# Reading a nanobody's interface with a DUF503 protein

The target is a bacterial DUF503 domain-containing protein: MKLGTLRIVLQIPQSRSLKTKRQVVKSLKDKLKNRFNISVAEVDDNDLWQRATLGVAIVANEQVFIDQVLESVENYIASNPEVIIVDCEKAFY

The starting binder is a 115-residue nanobody: QVQLQESGGGLVQAGGSLRLSCAVSGITFSDAWMYWYRQAPGKQRELVAIIFSDGVTIYADSAKGRFTISRDNTKNTVYLQMDNLKPEDTAVYYCNAAYSKRAYWGQGTQVTVSS

Folding the sequences together gives this model.
């Protein structure tokens, strides 16, 4: 059993309120869970209007597969025009 | 036995085009997620493009607007159309499948873009 995590810091440059930020983050989390078999949550910057930090986790038997899924998640988020990835940290356990 | 076989690489002038193909056997291809990666000499392997089983595509920034990934489930084949090629696109290009929670790799095909 292997565990992989991804910590992604996002900017949301068109957001003008906490409400708008939360709508963008919720939409992104829903899209991620629909596409990928992962756990995802906002884990920092919850009160900021133009910034969110997401945590992603996946369990599988092979680290190579986990790494590929997390890379796919990162690129999927990068394709979303509403967000900009500022930082991304991957870890394996 | 799973096999991925790339073809279509070669030498091309800058500004030119190539179409890579990857024939896949030994899996239910229509359920697989298909990837193109590349590795230039002395660099780490990098993602180029993804096509999911439902046909949704994702591109790395270096590929956007110039490369197109596609699949033909009747031929168990994934393609990478590469247009407006640049010398920095020179690399070994690898086909990859994510299927049944495993990753499978092809042997790669060389693409060389001369200036």
């Amino acid at each position: 059993m292997k565990l992989g995590t991804l910590r992604i810091v996002l900017q949301i440059p068109q957001s003008r309120s906490l409400k708008t930020k939360r709508q963008v983050v919720k939409s992104l989390k829903d899209k991620l869970k629909n596409r990928f078999n992962i756990s995802v949550a906002e884990v920092d910057d919850n009160d900021l209007w133009q910034r969110a930090t997401l945590g992603v986790a996946i369990v599988a038997n092979e680290q190579v597969f986990i790494d590929q899924v997390l890379e796919s998640v990162e690129n999927y988020i990068a394709s979303n025009p509403e967000v900009i990835i500022v930082d991304c940290e991957k870890a394996f356990y | 036995q799973v096999q991925l076989q790339e073809s279509g690489g070669g030498l091309v002038q800058a500004g030119g085009s190539l179409r890579l193909s990857c024939a896949v056997s030994g899996i239910t291809f229509s359920d697989a997620w298909m990837y193109w990666y590349r590795q230039a000499p002395g660099k780490q392997r990098e993602l180029v493009a993804i096509i999911f089983s439902d046909g949704v595509t994702i591109y790395a920034d270096s590929a956007k607007g110039r490369f197109t990934i596609s699949r033909d489930n009747t031929k168990n084949t994934v393609y990478l159309q590469m247009d407006n090629l640049k010398p920095e696109d020179t690399a070994v290009y690898y086909c990859n499948a994510a299927y049944s929670k495993r990753a499978y790799w092809g042997q790669g095909t060389q693409v060389t873009v001369s200036s």

Residues are numbered sequentially along each chain, without an antibody numbering scheme. The site centers on a helical stretch of the target that presents Phe65, Gln68, Glu71, Ser72, Asn75 and Tyr76, along with nearby Arg35, Phe36 and Glu62. All structures and binding effects here are computed estimates, which only experiments could confirm.

Each trial makes one or two changes to the parent sequence, meaning the best binder so far.

## CDR1 and CDR3 opposite the target's Gln68 and Phe36

Should the binder with Tyr35→Val and Ala98→Val be considered a predicted gain-of-binding variant?

No, it is predicted to lose a great deal of binding. In the parent, Tyr35 of CDR1 packs against the target's Gln68 and hydrogen-bonds to its Ser72, while Ala98 of CDR3 only grazes the target's Phe65 and Gln68. The variant has no reliable modelled pose. One change removes a ring and a hydroxyl and the other adds bulk, but their effects cannot be separated.

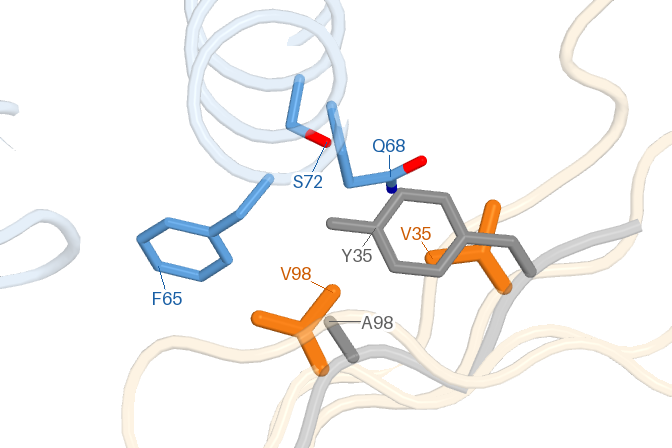
Tyr35→Val and Ala98→Val are shown near the target's Phe65, Gln68 and Ser72, with old side chains in gray, new ones in orange and target residues in blue. Here and below, any dashes link polar atoms that lie close in one sampled model; the description keeps to bonds found in a majority of the models.

What does Asn96→Gly do to predicted affinity for the target?

It lowers it sharply. The binder's Asn96, in CDR3, hydrogen-bonds to the target's Gln68, a natural pairing because both amides can donate and accept. With glycine, no dependable complex emerges. The missing bond is a plausible cause, though glycine may also loosen the loop.

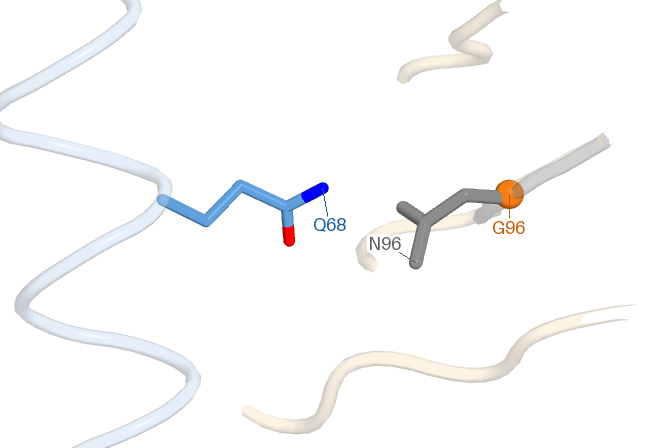
Asn96→Gly is laid onto the parent's pose beside the target's Gln68.

If the binder carried Trp33→Tyr and Tyr35→Phe, would its modelled binding get stronger?

No, it would be expected to weaken greatly. The parent's Trp33, in CDR1, rests against the target's Phe36. Both replacements are aromatic, but the first shrinks that ring surface and the second removes the hydroxyl available to the target's Ser72. The pose becomes uncertain, and neither change can be blamed individually.

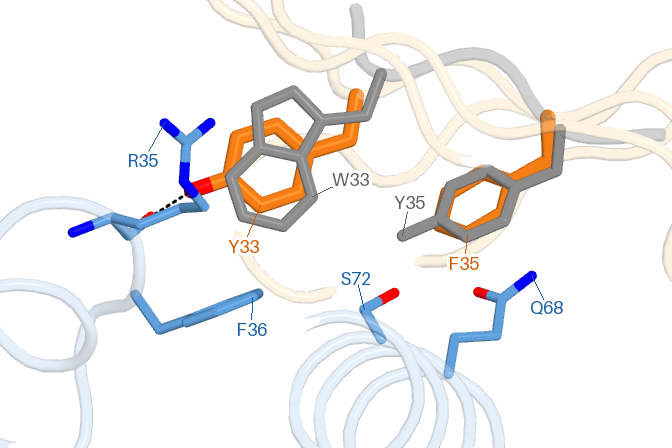
Trp33→Tyr and Tyr35→Phe appear with the target's Arg35, Phe36, Gln68 and Ser72.

Does Tyr35→Thr damage the predicted interface?

No, binding is predicted to hold at about the same level. Threonine only brushes the target's Gln68 and makes no hydrogen bond to its Ser72, and the binder's framework Tyr37 also loses its bond to the target's Glu71. The contacts do not explain why these losses cost so little, but the bond to Ser72 appears dispensable here. The parent sequence stays.

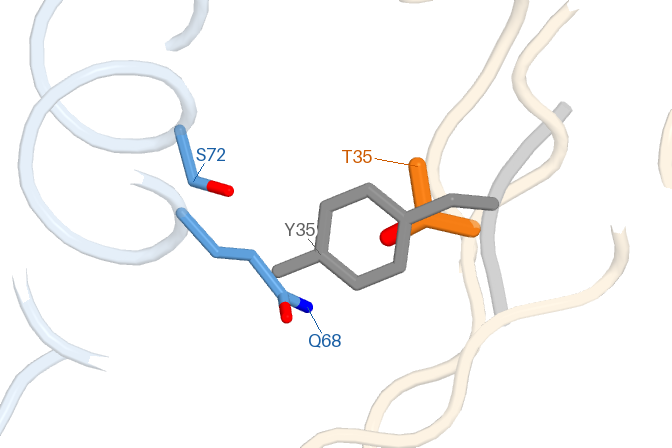
Tyr35→Thr is drawn with the target's Gln68 and Ser72.

Is the computed effect of Trp33→Lys on affinity enhancing, neutral or detrimental?

It is strongly detrimental in the model, which finds no convincing placement for the binder. Lysine offers a flexible, charged chain where a broad ring lay against the target's Phe36. It probably covers that residue poorly, and its charge may be unwelcome near the target's Arg35.

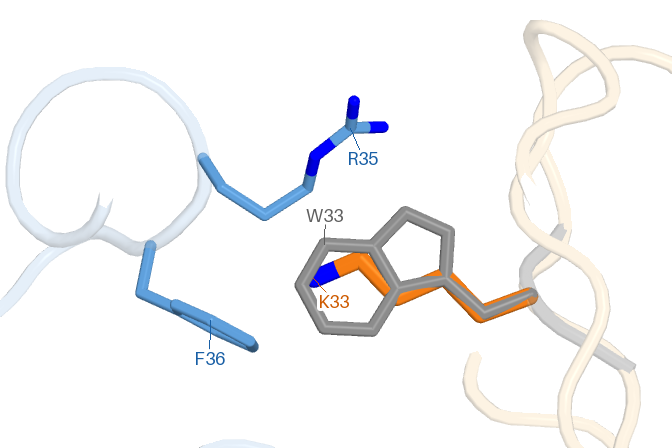
Trp33→Lys is superimposed on the parent's pose near the target's Arg35 and Phe36.

## Side chains along the target's helix

Does Ile58→Val make this nanobody a weaker predicted binder?

Not weaker; it is predicted to be stronger. This CDR2 position packs against the target's Asn75 and Tyr76 both before and after the change. Valine keeps the branched, nonpolar shape with one carbon fewer and may fit more comfortably, though the contacts alone do not show why. Val58 joins the parent sequence.

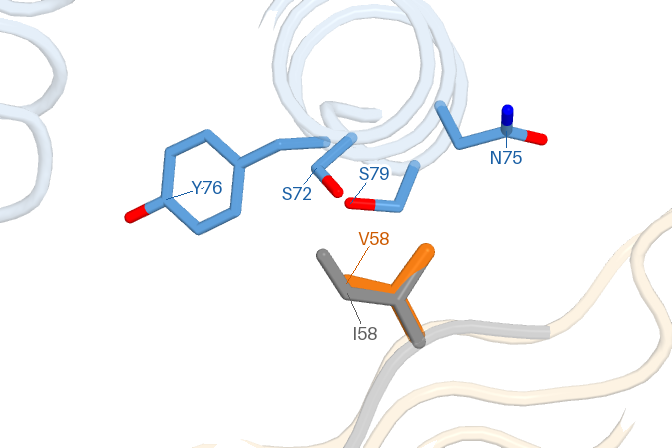
Ile58→Val is shown beside the target's Ser72, Asn75, Tyr76 and Ser79.

Do Met34→Leu and Ala103→Ile together make a predicted gain-of-binding variant?

Yes, the predicted gain is large. The binder's position 34, in CDR1, has no consistent target contact with either side chain. In CDR3, Ala103 hardly reaches the target's Gln68, whereas isoleucine packs against its Val64, Phe65 and Gln68. The binder's Tyr37 also gains packing against the target's Glu71.

A larger nonpolar side chain suits the hydrophobic surface of Val64 and Phe65, which suggests an explanation. However, Leu34 could help from within the nanobody, and neither change is tested alone. Both are carried forward.

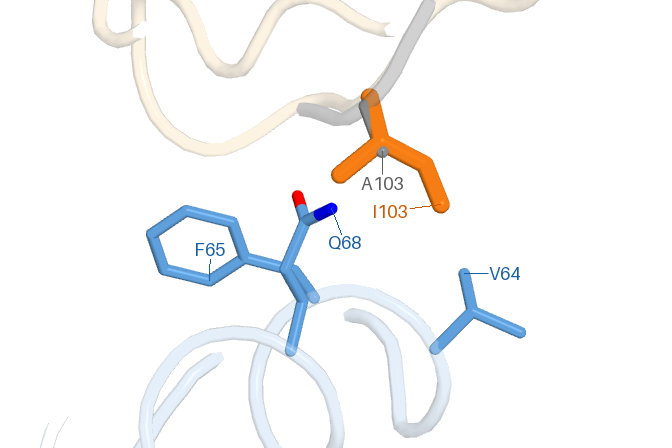
Ala103→Ile is shown with the target's Val64, Phe65 and Gln68.

What happens to computed affinity with Tyr35→Trp?

It falls steeply. Like tyrosine, tryptophan packs against the target's Gln68 and hydrogen-bonds to its Ser72, and the binder's Tyr37 even adds packing against Gln68. These contacts do not account for the loss. Since the smaller threonine was tolerated in an earlier parent, the double ring may simply be too bulky.

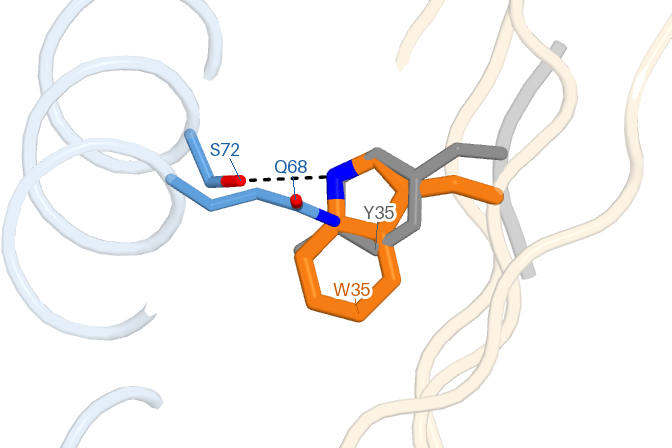
Tyr35→Trp appears beside the target's Gln68 and Ser72.

## The target's Arg35–Phe36 and Val64–Gln68 patches

If the binder carried Phe52→Trp and Ile103→Ser, would its predicted binding get stronger?

No, it would be expected to weaken considerably. In CDR2, tryptophan keeps phenylalanine's packing against the target's Arg35 and Phe36 and also reaches its Tyr76. Serine trades isoleucine's packing against the target's Val64, Phe65 and Gln68 for a hydrogen bond to Gln68, and the binder's Tyr37 stops packing against the target's Glu71. A polar bond may be poor compensation for nonpolar cover, but the larger ring could also be responsible.

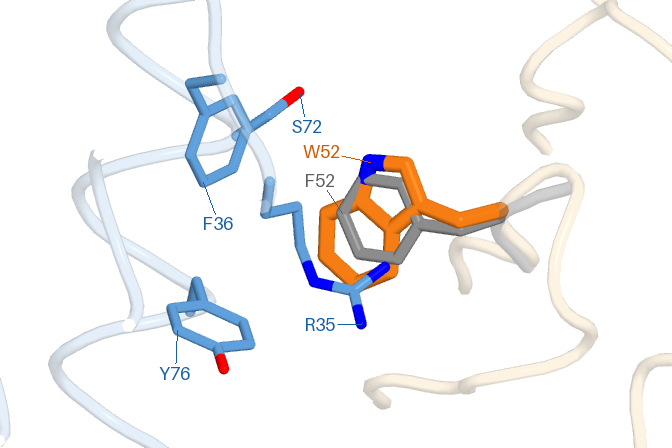
Phe52→Trp is drawn with the target's Arg35, Phe36, Ser72 and Tyr76.

Do Asp54→Ser and Asn96→Ser damage the modelled interface?

Yes, predicted binding suffers badly, and no trustworthy pose remains. The parent's Asp54, in CDR2, forms a salt bridge with the target's Arg35, which uncharged serine cannot reproduce. At position 96, serine may be too short to reach the target's Gln68. That would fit the glycine result, but this trial isolates neither change.

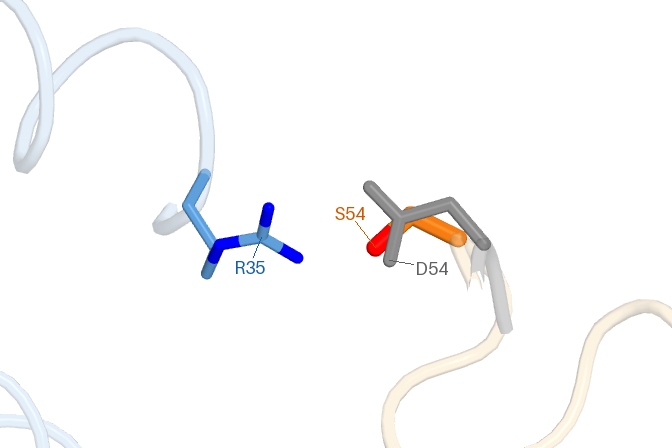
Asp54→Ser is overlaid on the parent's pose next to the target's Arg35.

How should the predicted effect of Trp33→Leu be classified: enhancing, neutral or detrimental?

It is predicted to be highly detrimental. Leucine makes only glancing contact with the target's Phe36, where tryptophan packed. The binder's Tyr37 also loses its packing against the target's Glu71, as does its Val56 against the target's Arg35. Together with the lysine result, this suggests that the position needs tryptophan's broad, flat surface, and that being nonpolar is not enough.

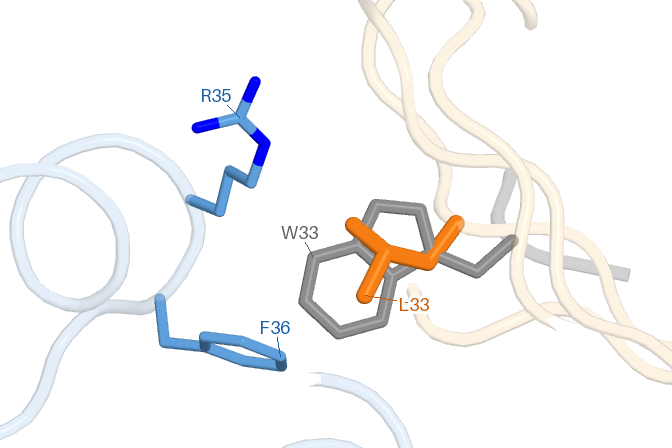
Trp33→Leu is shown near the target's Arg35 and Phe36.

Would Ala98→Ile with Ile103→Ala make a weaker predicted binder?

Yes, a much weaker one in the model. Ile98 packs against the target's Phe65 and Gln68, where alanine made little contact. Ala103, however, only skims the target's Val64 and Gln68, and the binder's Tyr37 loses a hydrogen bond to Gln68. Moving the bulk within CDR3 may leave Val64 poorly covered, crowd position 98, or both.

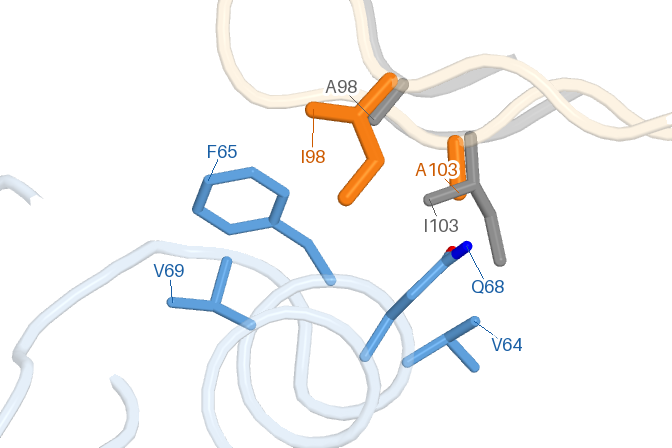
Ala98→Ile and Ile103→Ala appear with the target's Val64, Phe65, Gln68 and Val69.

Should Phe52→Asp be considered a gain-of-binding variant in the model?

No, it brings a large predicted loss, and the binder finds no well-defined pose. An acid near the target's Arg35 might seem attractive, but the binder's Asp54 already pairs with that charge. Phenylalanine packs against both Arg35 and Phe36 of the target, and a short, charged side chain probably cannot replace that surface.

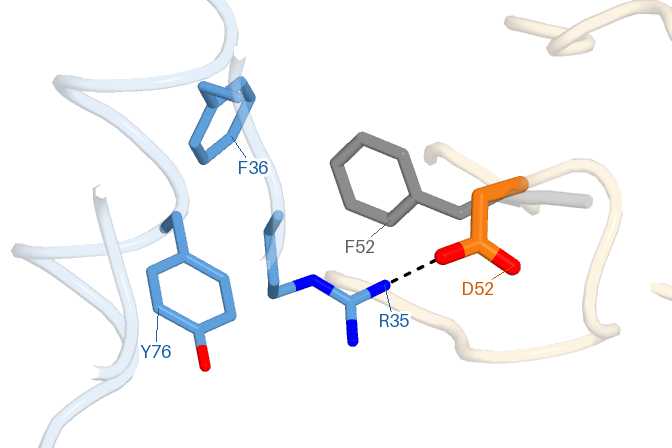
Phe52→Asp is shown with the target's Arg35, Phe36 and Tyr76.

## Around the target's Phe65 and Ser72

What do Tyr35→Phe and Ile103→Arg do to predicted affinity?

They lower it greatly, and the complex can no longer be modelled reliably. Phenylalanine lacks a hydroxyl for the target's Ser72, while arginine brings a long, charged side chain to the position that covered its Val64 and Phe65. Arginine looks ill suited there, but phenylalanine at 35 also appeared in an earlier losing pair, so the cause remains open.

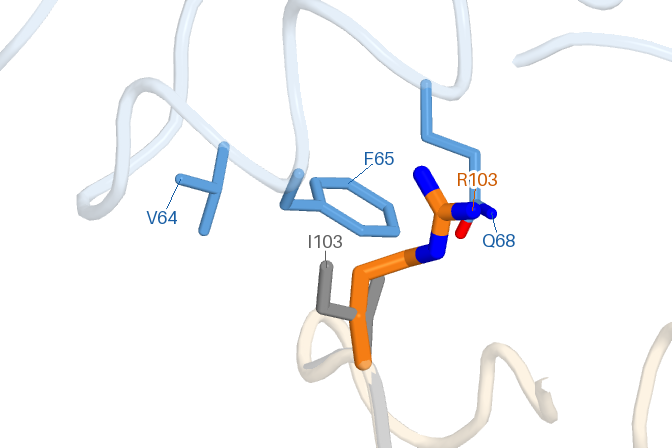
Ile103→Arg is laid onto the parent's pose beside the target's Val64, Phe65 and Gln68.

If the binder carried Ile50→Asn, would its computed binding get stronger?

No, it would be expected to become far weaker. The parent's Ile50, in CDR2, packs against the target's Ser72, and the variant yields no credible pose. Although serine is polar, this spot seems to favor close nonpolar packing. An amide enclosed there might give up water without finding enough hydrogen-bond partners.

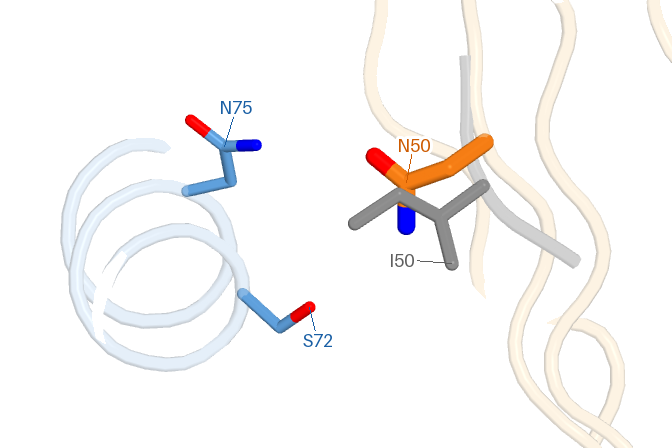
Ile50→Asn is drawn near the target's Ser72 and Asn75.

Does Lys101→Gln damage the predicted interface?

No, it is predicted to benefit binding. Both side chains pack against the target's Phe65 from CDR3, so the contacts do not explain the gain. Glutamine may be easier to accommodate there because it keeps the packing without carrying a charge. Gln101 enters the parent sequence.

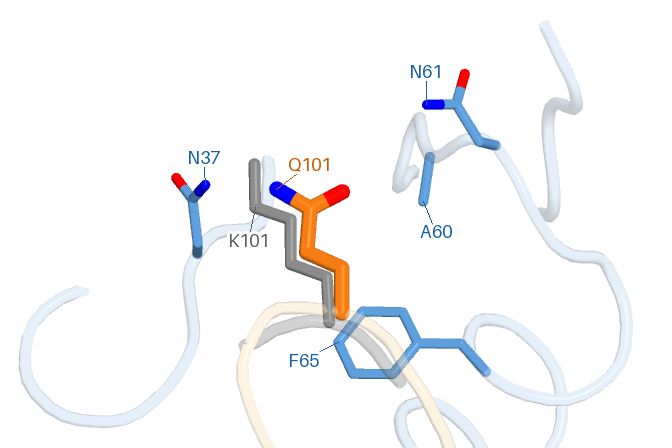
Lys101→Gln is shown with the target's Asn37, Ala60, Asn61 and Phe65.

## What this target wants from a binder

The best design carries Met34→Leu, Ile58→Val, Lys101→Gln and Ala103→Ile. Its interface is modelled with confidence, and it is predicted to bind far better than the starting nanobody.

Its sequence is: QVQLQESGGGLVQAGGSLRLSCAVSGITFSDAWLYWYRQAPGKQRELVAIIFSDGVTVYADSAKGRFTISRDNTKNTVYLQMDNLKPEDTAVYYCNAAYSQRIYWGQGTQVTVSS

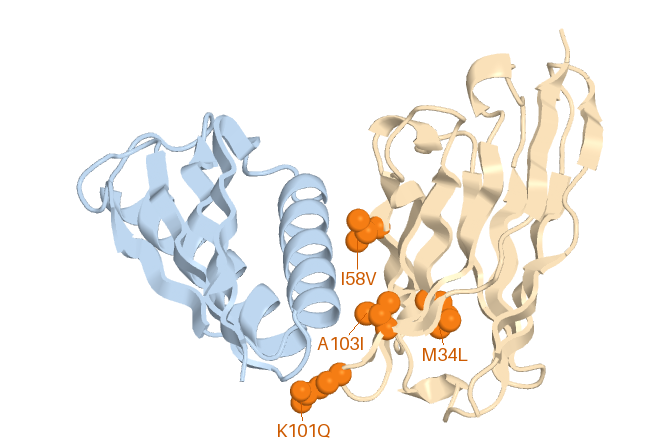
The final complex shows the target in pale blue and the binder in pale orange, with side chains that differ from the start as orange spheres.

At the target's Arg35 and Phe36, the predictions favor broad aromatic surfaces from the binder's Trp33 and Phe52. The binder's Asp54 and Val56 add a salt bridge and packing against Arg35, though neither is tested alone.

Along the target's helix, they favor the binder's Asn96 as an amide partner for Gln68, nonpolar Ile50 against Ser72, and compact Val58 against Asn75 and Tyr76. The binder's framework contributes too, with Tyr37 meeting the target's Gln68 and Glu71, and Leu47 meeting its Asn75. Binder position 35 accepts tyrosine or, in the starting design, threonine.

At the target's Val64 and Phe65, the predictions favor the binder's branched, nonpolar Ile103, introduced together with Leu34, and neutral Gln101 beside Phe65.

They argue against smaller or charged side chains at binder position 33, tryptophan at 35, asparagine at 50, aspartate at 52 and glycine at 96. Enlarging Ala98 or replacing Ile103 also fares poorly, although that evidence comes only from paired changes.